User: The target is a quercetin dioxygenase-like cupin family protein from Betaproteobacteria.

Target sequence: MQSKFVVRPSDVPSYSPANHEGTKNYRLVAPGVNGAQFMEIIYGDIERHAGAVAHAHPGMEQAAYVIEGEATAEIDGVRHHISTGDLMFFPAGVFHDIQVISERIRLLVIYSPPYGEAPEKVIRRESEAQS

Starting minibinder: SPDYRIVEVELEALGVRIELIVVRGEIAKPEVQVDDNTHVWVVARIDREDRVQVGVSILKDGRFYNVNFVLDPPQ

The two are predicted to dock like this:
């Protein structure tokens, strides 16, 4: 554990999100890692066919740089082919959905402000009405 | 088919309750039960399979939280 200024891969533990065994994440910059206040940076290593759900973050901006790999990205309803060296920008509130084409994809993901997952959600009621 | 749907989402650990009125993939009248230090943003759309995709961002006590989920197609 050397410096909050220089982050080395050997010092960063990996984690896999729950129910996402084909994904390894490394939190490189975050409030709980090195005291960052305005950004979070994650290195992600994602296997093809790992589950994907379209995301939109109305309160934040997100970018993803492709370190290595290939995918189809639907961003704001428009489909793009992305590959090594490309960067995707997701403005606040814009839905995006990534489908990995290569055997895996390695991404550097940036959030501003830092990303927090809610610990639990419950949908209490769903009903319909016609006018 | 219904003209709109009412969805109540609760994040109990955060003390946040959100009532969404969804009209063809747009949030028509979000009602939010929150305290003074909580702000909520919501977006929704209908995907190509007629599912409603929902994204929520919450600022509570200076910290951001995000939730994404999908609702089944309307009947």
């Amino acid at each position: 554990m050397q410096s909050k200024f220089v982050v080395r891969p050997s010092d960063v533990p990996s984690y896999s999100p729950a129910n996402h065994e084909g994904t390894k994440n490394y939190r490189l910059v975050a409030p709980g890692v090195n005291g960052a206040q305005f950004m979070e940076i994650i290195y992600g290593d994602i296997e093809r066919h790992a589950g994907a759900v379209a995301h939109a973050h109305p309160g934040m901006e997100q970018a993803a740089y492709v370190i290595e790999g290939e995918a189809t990205a639907e961003i704001d309803g428009v489909r793009h082919h992305i590959s090594t060296g490309d960067l995707m920008f997701f403005p606040a509130g814009v839905f995006h959905d990534i489908q990995v084409i290569s055997e895996r994809i390695r991404l550097l993901v940036i959030y501003s402000p830092p990303y927090g997952e809610a610990p639990e959600k419950v949908i209490r009621r769903e009903s319909e009405a016609q006018s | 088919s219904p003209d709109y749907r009412i969805v109540e989402v609760e994040l109990e650990a955060l003390g946040v309750r959100i009532e969404l009125i969804v009209v063809r993939g747009e949030i028509a009248k979000p009602e939010v039960q929150v305290d003074d230090n909580t702000h909520v943003w919501v977006v929704a759309r209908i995907d190509r399979e007629d599912r409603v995709q929902v994204g929520v961002s919450i600022l509570k006590d200076g910290r951001f939280y995000n939730v994404n989920f999908v609702l089944d197609p309307p009947q």

Advisor: All structures and binding effects here are computed predictions, so they may be mistaken.

User: What does A13S do to the binder?

Advisor: It is predicted to be neutral. Ala13, in a binder loop, has no lasting target contact, and serine only grazes the target's Glu120. The binder's Glu10 gains a backbone hydrogen bond and a salt bridge, without apparent benefit. The starting design remains the reference.

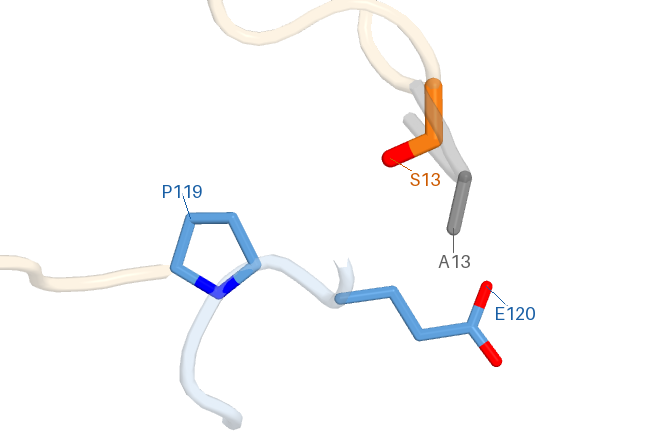
A13S near the target's Pro119 and Glu120, with the old side chain gray, the new one orange and target residues blue. In every panel, a dashed line is a polar contact in that particular model; the text goes by what most predictions agree on, which may be fewer bonds.

User: What about E19W with W41Y?

Advisor: Expected affinity hardly changes, so neither is kept. Tryptophan at 19 gives up a salt bridge to the target's Arg125, while tyrosine at 41 still rests against the target's Pro58. The pose shifts, trading some contacts for others.

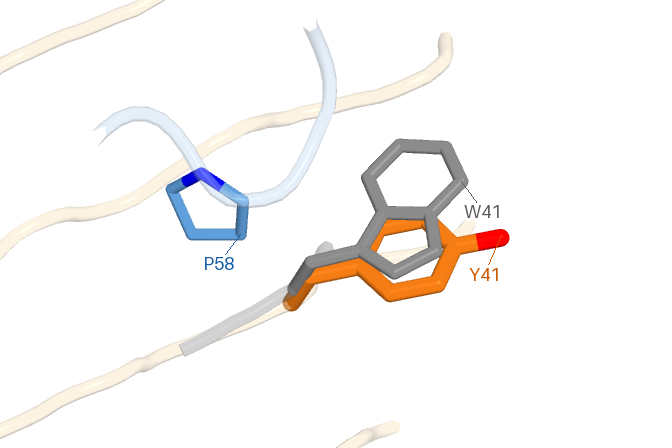
W41Y beside the target's Pro58.

User: How do V9I and S57G fare together?

Advisor: The pair is predicted to bind better and becomes the reference. Position 9, in the first strand, only brushes the target either way. Glycine at 57 loses serine's hydrogen bond to the backbone of the target's Gly59, but the binder's Trp41 now reaches that glycine, Phe64 reaches the target's Met60, and Asn66 hydrogen-bonds to the target's His57. Removing a side chain may let the sheet settle closer, though neither edit is tested alone.

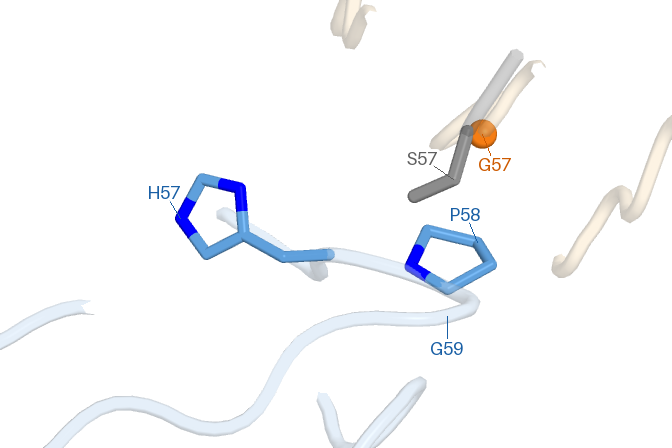
S57G beside the target's His57, Pro58 and Gly59.

User: And R45M with F69Y?

Advisor: This combination is predicted to be deleterious and is dropped. Methionine keeps arginine's contact with the target's Phe95, and tyrosine meets the target's Ile123, where phenylalanine had no stable partner. However, the binder's Ile6 loses its backbone hydrogen bond to the target's Ser127. Weaker strand pairing might be the cost, and either edit could be responsible.

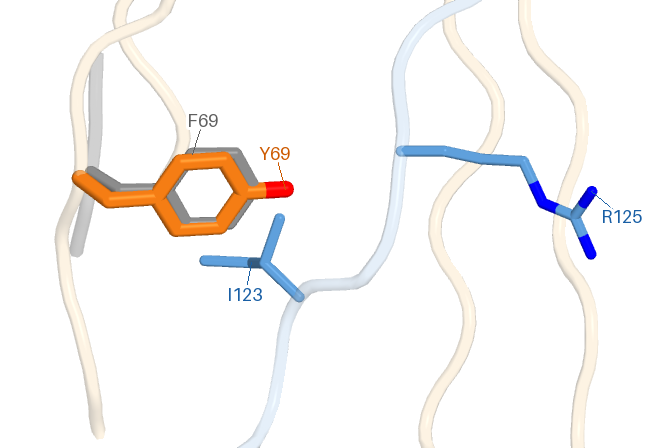
F69Y near the target's Ile123 and Arg125.

User: What happens with V56T?

Advisor: The design is far less likely to bind, by the model, and no reliable pose emerges, so valine stays. Val56, in the binder's fifth strand, only skims the target's Pro58, so direct contact explains little. Threonine is similar in shape but polar, suggesting that this spot needs a hydrophobic group, perhaps to support the fold.

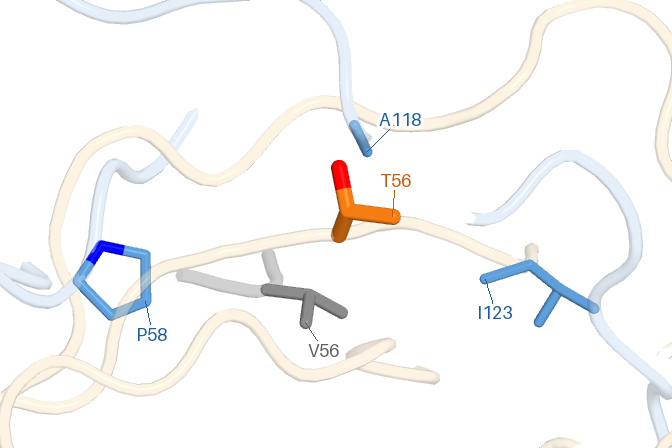
V56T laid onto the reference pose, near the target's Pro58, Ala118 and Ile123.

User: How about V56L with F64V?

Advisor: They are expected to reduce affinity sharply and are discarded. No dependable pose remains. In the reference, the binder's Phe64 lies against the target's Gly59, Met60, Pro113 and Tyr115, a surface valine probably cannot cover. Leucine also changes the shape at 56, so the blame cannot be assigned.

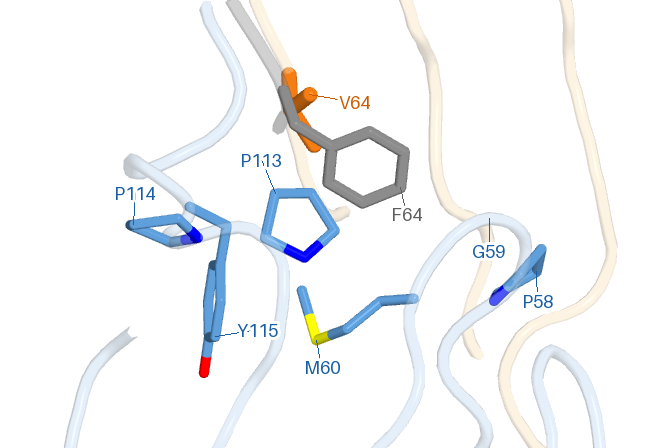
F64V laid onto the reference pose, among the target's Gly59, Met60, Pro113 and Tyr115.

User: What does E10Q do?

Advisor: Predicted binding stays about level, and the reference stands. Glutamate lightly touches the target's Val122 and Ile123, whereas glutamine sits against Ile123 and forms a backbone hydrogen bond with it. That bond needs no particular side chain, and the charge seems dispensable.

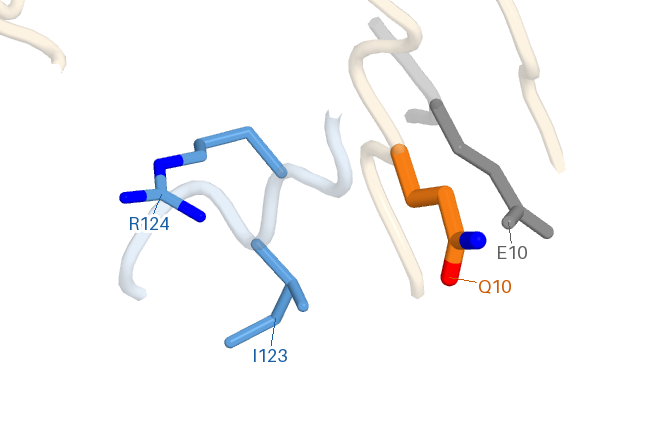
E10Q beside the target's Ile123 and Arg124.

User: And Y65F?

Advisor: This edit is predicted to be neutral and is not kept. In the binder's sixth strand, the ring still meets the target's Gly116 and Ala118 but loses Pro119. The hydroxyl appears to contribute little.

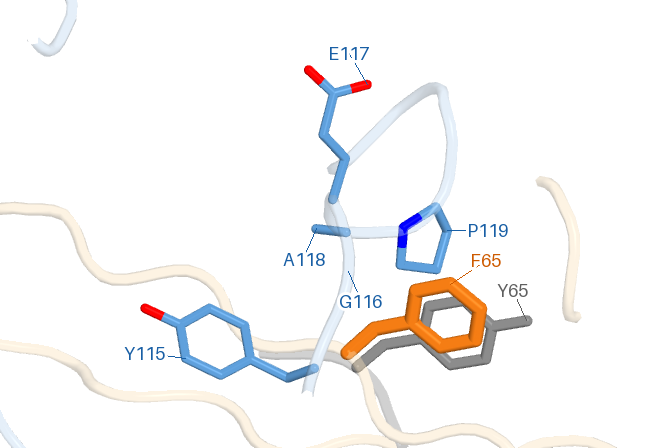
Y65F along the target's loop from Tyr115 to Pro119.

User: What comes of A13G with V42I?

Advisor: The model finds binding about as likely as before, so the reference holds. Glycine only grazes the target's Glu120, to which alanine's backbone is hydrogen-bonded in the reference. Isoleucine at 42 loses valine's faint contact with the target's Pro58. Neither contact looks essential.

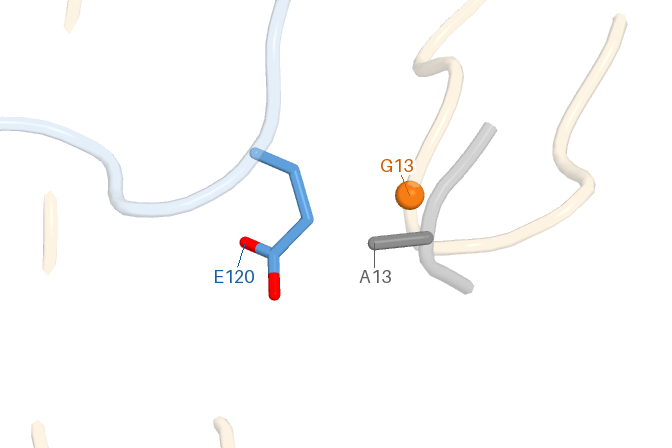
A13G near the target's Glu120.

User: How does Y65W compare?

Advisor: No real change in affinity is expected, and tyrosine stays. Tryptophan keeps the contacts with the target's Gly116, Ala118 and Pro119 and adds Glu117. All three aromatic residues seem to serve similarly here.

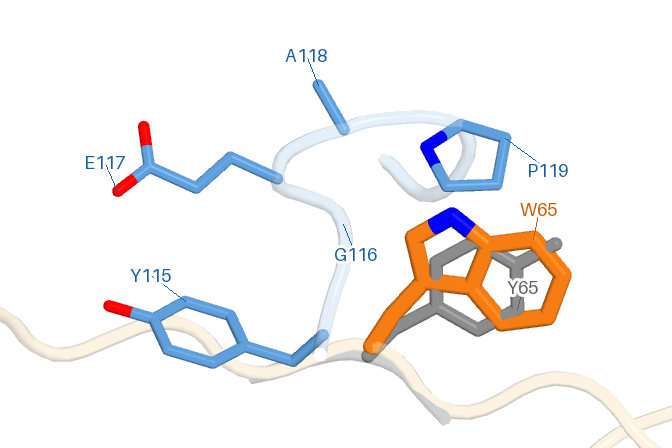
Y65W beside the target's Gly116, Glu117, Ala118 and Pro119.

User: What about F69M with L71Y?

Advisor: Together they are predicted to be neutral and are left out. Neither original residue holds a lasting target contact. Methionine reaches the target's Val122 and tyrosine its Arg124 and Glu126, while the binder's Trp41 loses the target's Gly59. Gains along the target's tail may be offset by that loss.

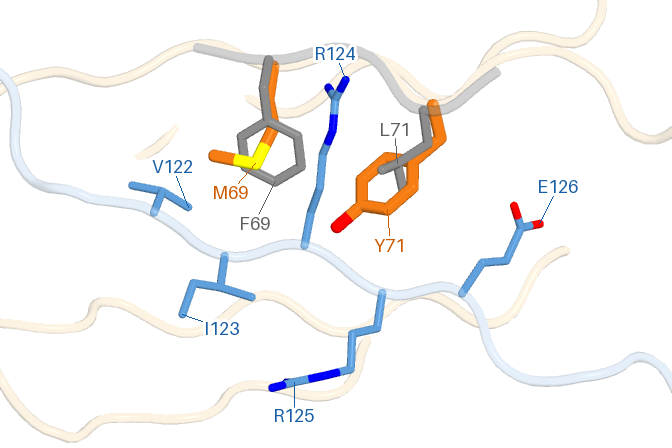
F69M and L71Y along the target's Val122 to Glu126.

User: And R45S with V56A?

Advisor: This variant is predicted to bind much worse, with no trustworthy pose, and is set aside. Serine is probably too short to replace arginine against the target's Phe95, and alanine removes hydrophobic bulk at the sensitive position 56. Either could account for the drop.

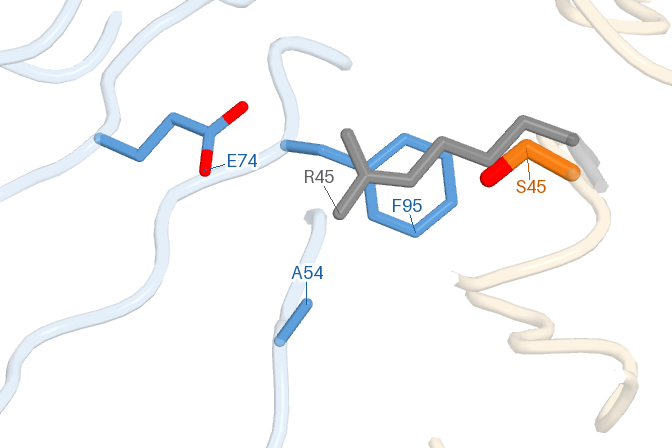
R45S near the target's Ala54, Glu74 and Phe95.

User: What does G55A do?

Advisor: It is expected to enhance affinity and is carried into the reference. Glycine, in the binder's fifth strand, only brushes the target's Ala56, Pro58 and Phe95. Alanine sits snugly against Ala56 and Pro58, so its methyl group likely fills a small nonpolar gap. It may also steady the strand.

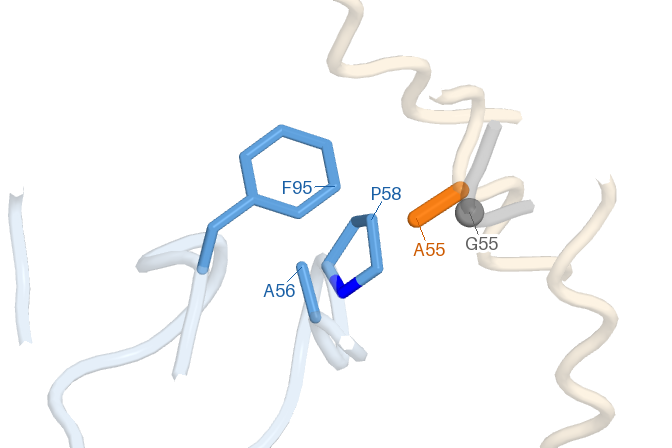
G55A facing the target's Ala56, Pro58 and Phe95.

User: How do E10D and V56M fare?

Advisor: By the model, they make binding less likely, so both are dropped. Aspartate forms a backbone hydrogen bond with the target's Ile123, which glutamate only grazes. Methionine, like valine, skims the target's Pro58, but the binder's Tyr65 loses contact with the target's Gly116. Earlier steps make position 56 the likelier cause, though this pair cannot establish it.

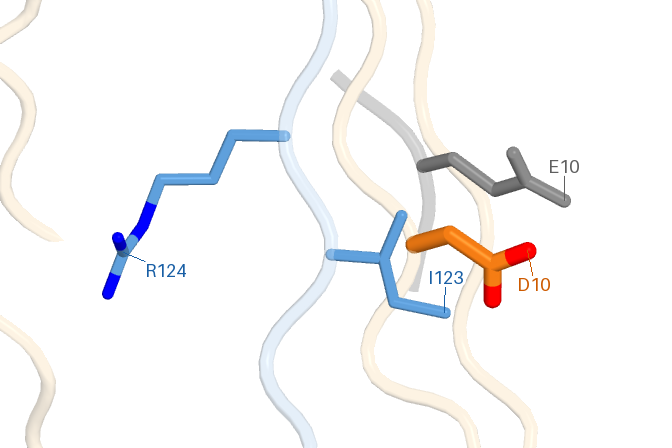
E10D beside the target's Ile123 and Arg124.

User: What about V43L with A55S?

Advisor: The prediction is strongly deleterious, with no credible pose, and the reference is unchanged. The binder's Val43 fits against the target's Pro58, Gly93 and Phe95, with Ala55 alongside. Leucine may crowd this patch, or serine may bury an unsatisfied hydroxyl.

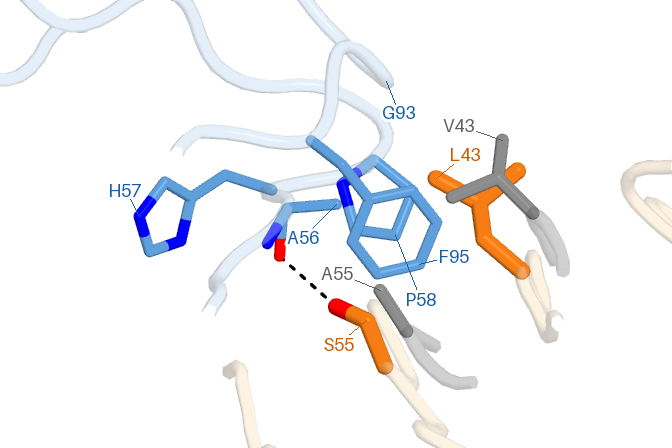
V43L and A55S around the target's Ala56, Pro58, Gly93 and Phe95.

User: And W41M with N66Q?

Advisor: Affinity is expected to fall steeply, so neither is adopted. The model settles on no reliable pose. Methionine lacks the broad ring that covers the target's Pro58 and Gly59, and the longer glutamine may misplace the amide that hydrogen-bonds to the target's His57. Their effects cannot be separated.

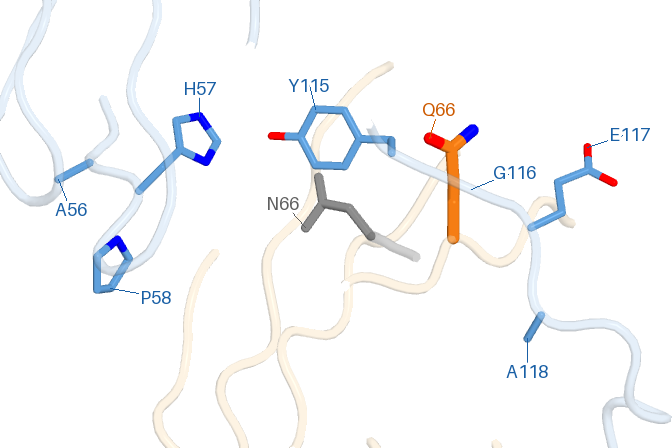
N66Q near the target's His57, Tyr115 and Gly116.

User: What happens with V52I and L71I?

Advisor: The pair is predicted to be beneficial and becomes the reference. Position 52 has no persistent target contact before or after, and 71 loses a faint one with the target's Glu126. The contacts do not explain the gain, which might arise within the binder's own sheet.

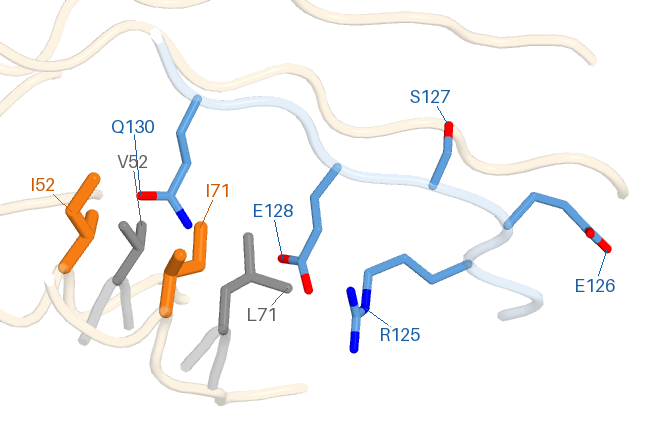
V52I and L71I, shown with the target's Arg125, Glu126, Ser127 and Glu128.

User: Which design is best overall, and what does this target want?

Advisor: The best carries V9I, V52I, G55A, S57G and L71I. It is predicted to bind far better than the start, with a confidently modelled interface.

Its sequence: SPDYRIVEIELEALGVRIELIVVRGEIAKPEVQVDDNTHVWVVARIDREDRIQVAVGILKDGRFYNVNFVIDPPQ

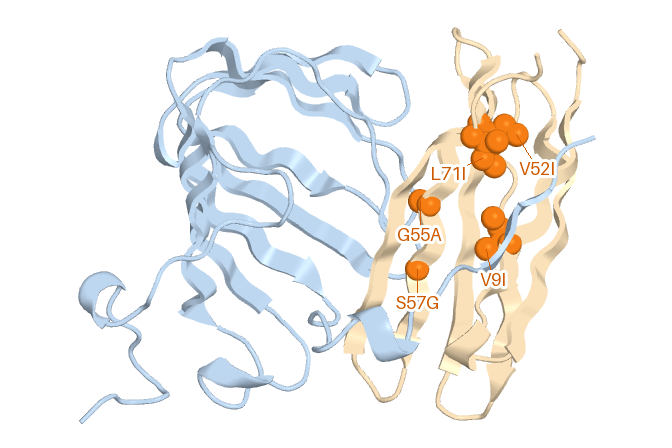
The final complex, with the target pale blue, the binder pale orange and the changed side chains as orange spheres.

The predictions favor a binder sheet fitted closely around the target's Pro58. On the binder, that means an aromatic at 41, valine at 43 against the target's Gly93 and Phe95, and alanine at 55. The binder's Phe64 covers the target's Gly59, Met60, Pro113 and Tyr115, its Asn66 hydrogen-bonds to the target's His57, and its Arg45 leans on the target's Phe95. Glycine at 57 and these side chains at 41, 43, 45, 64 and 66 are supported only by paired edits.

The target's tail offers backbone pairing, with the binder's Glu10 finally bonded to the target's Glu126 and its Glu12 to the target's Arg124. Binder positions 10 and 13 appear tolerant, and 65 accepts each aromatic tried.

The predictions argue most clearly against replacing the binder's Val56, since every variant that does so fares worse despite its slight target contact. They also caution against shrinking the binder's Phe64, crowding the target's Pro58 patch or making it polar, and assuming that extra peripheral contacts will help.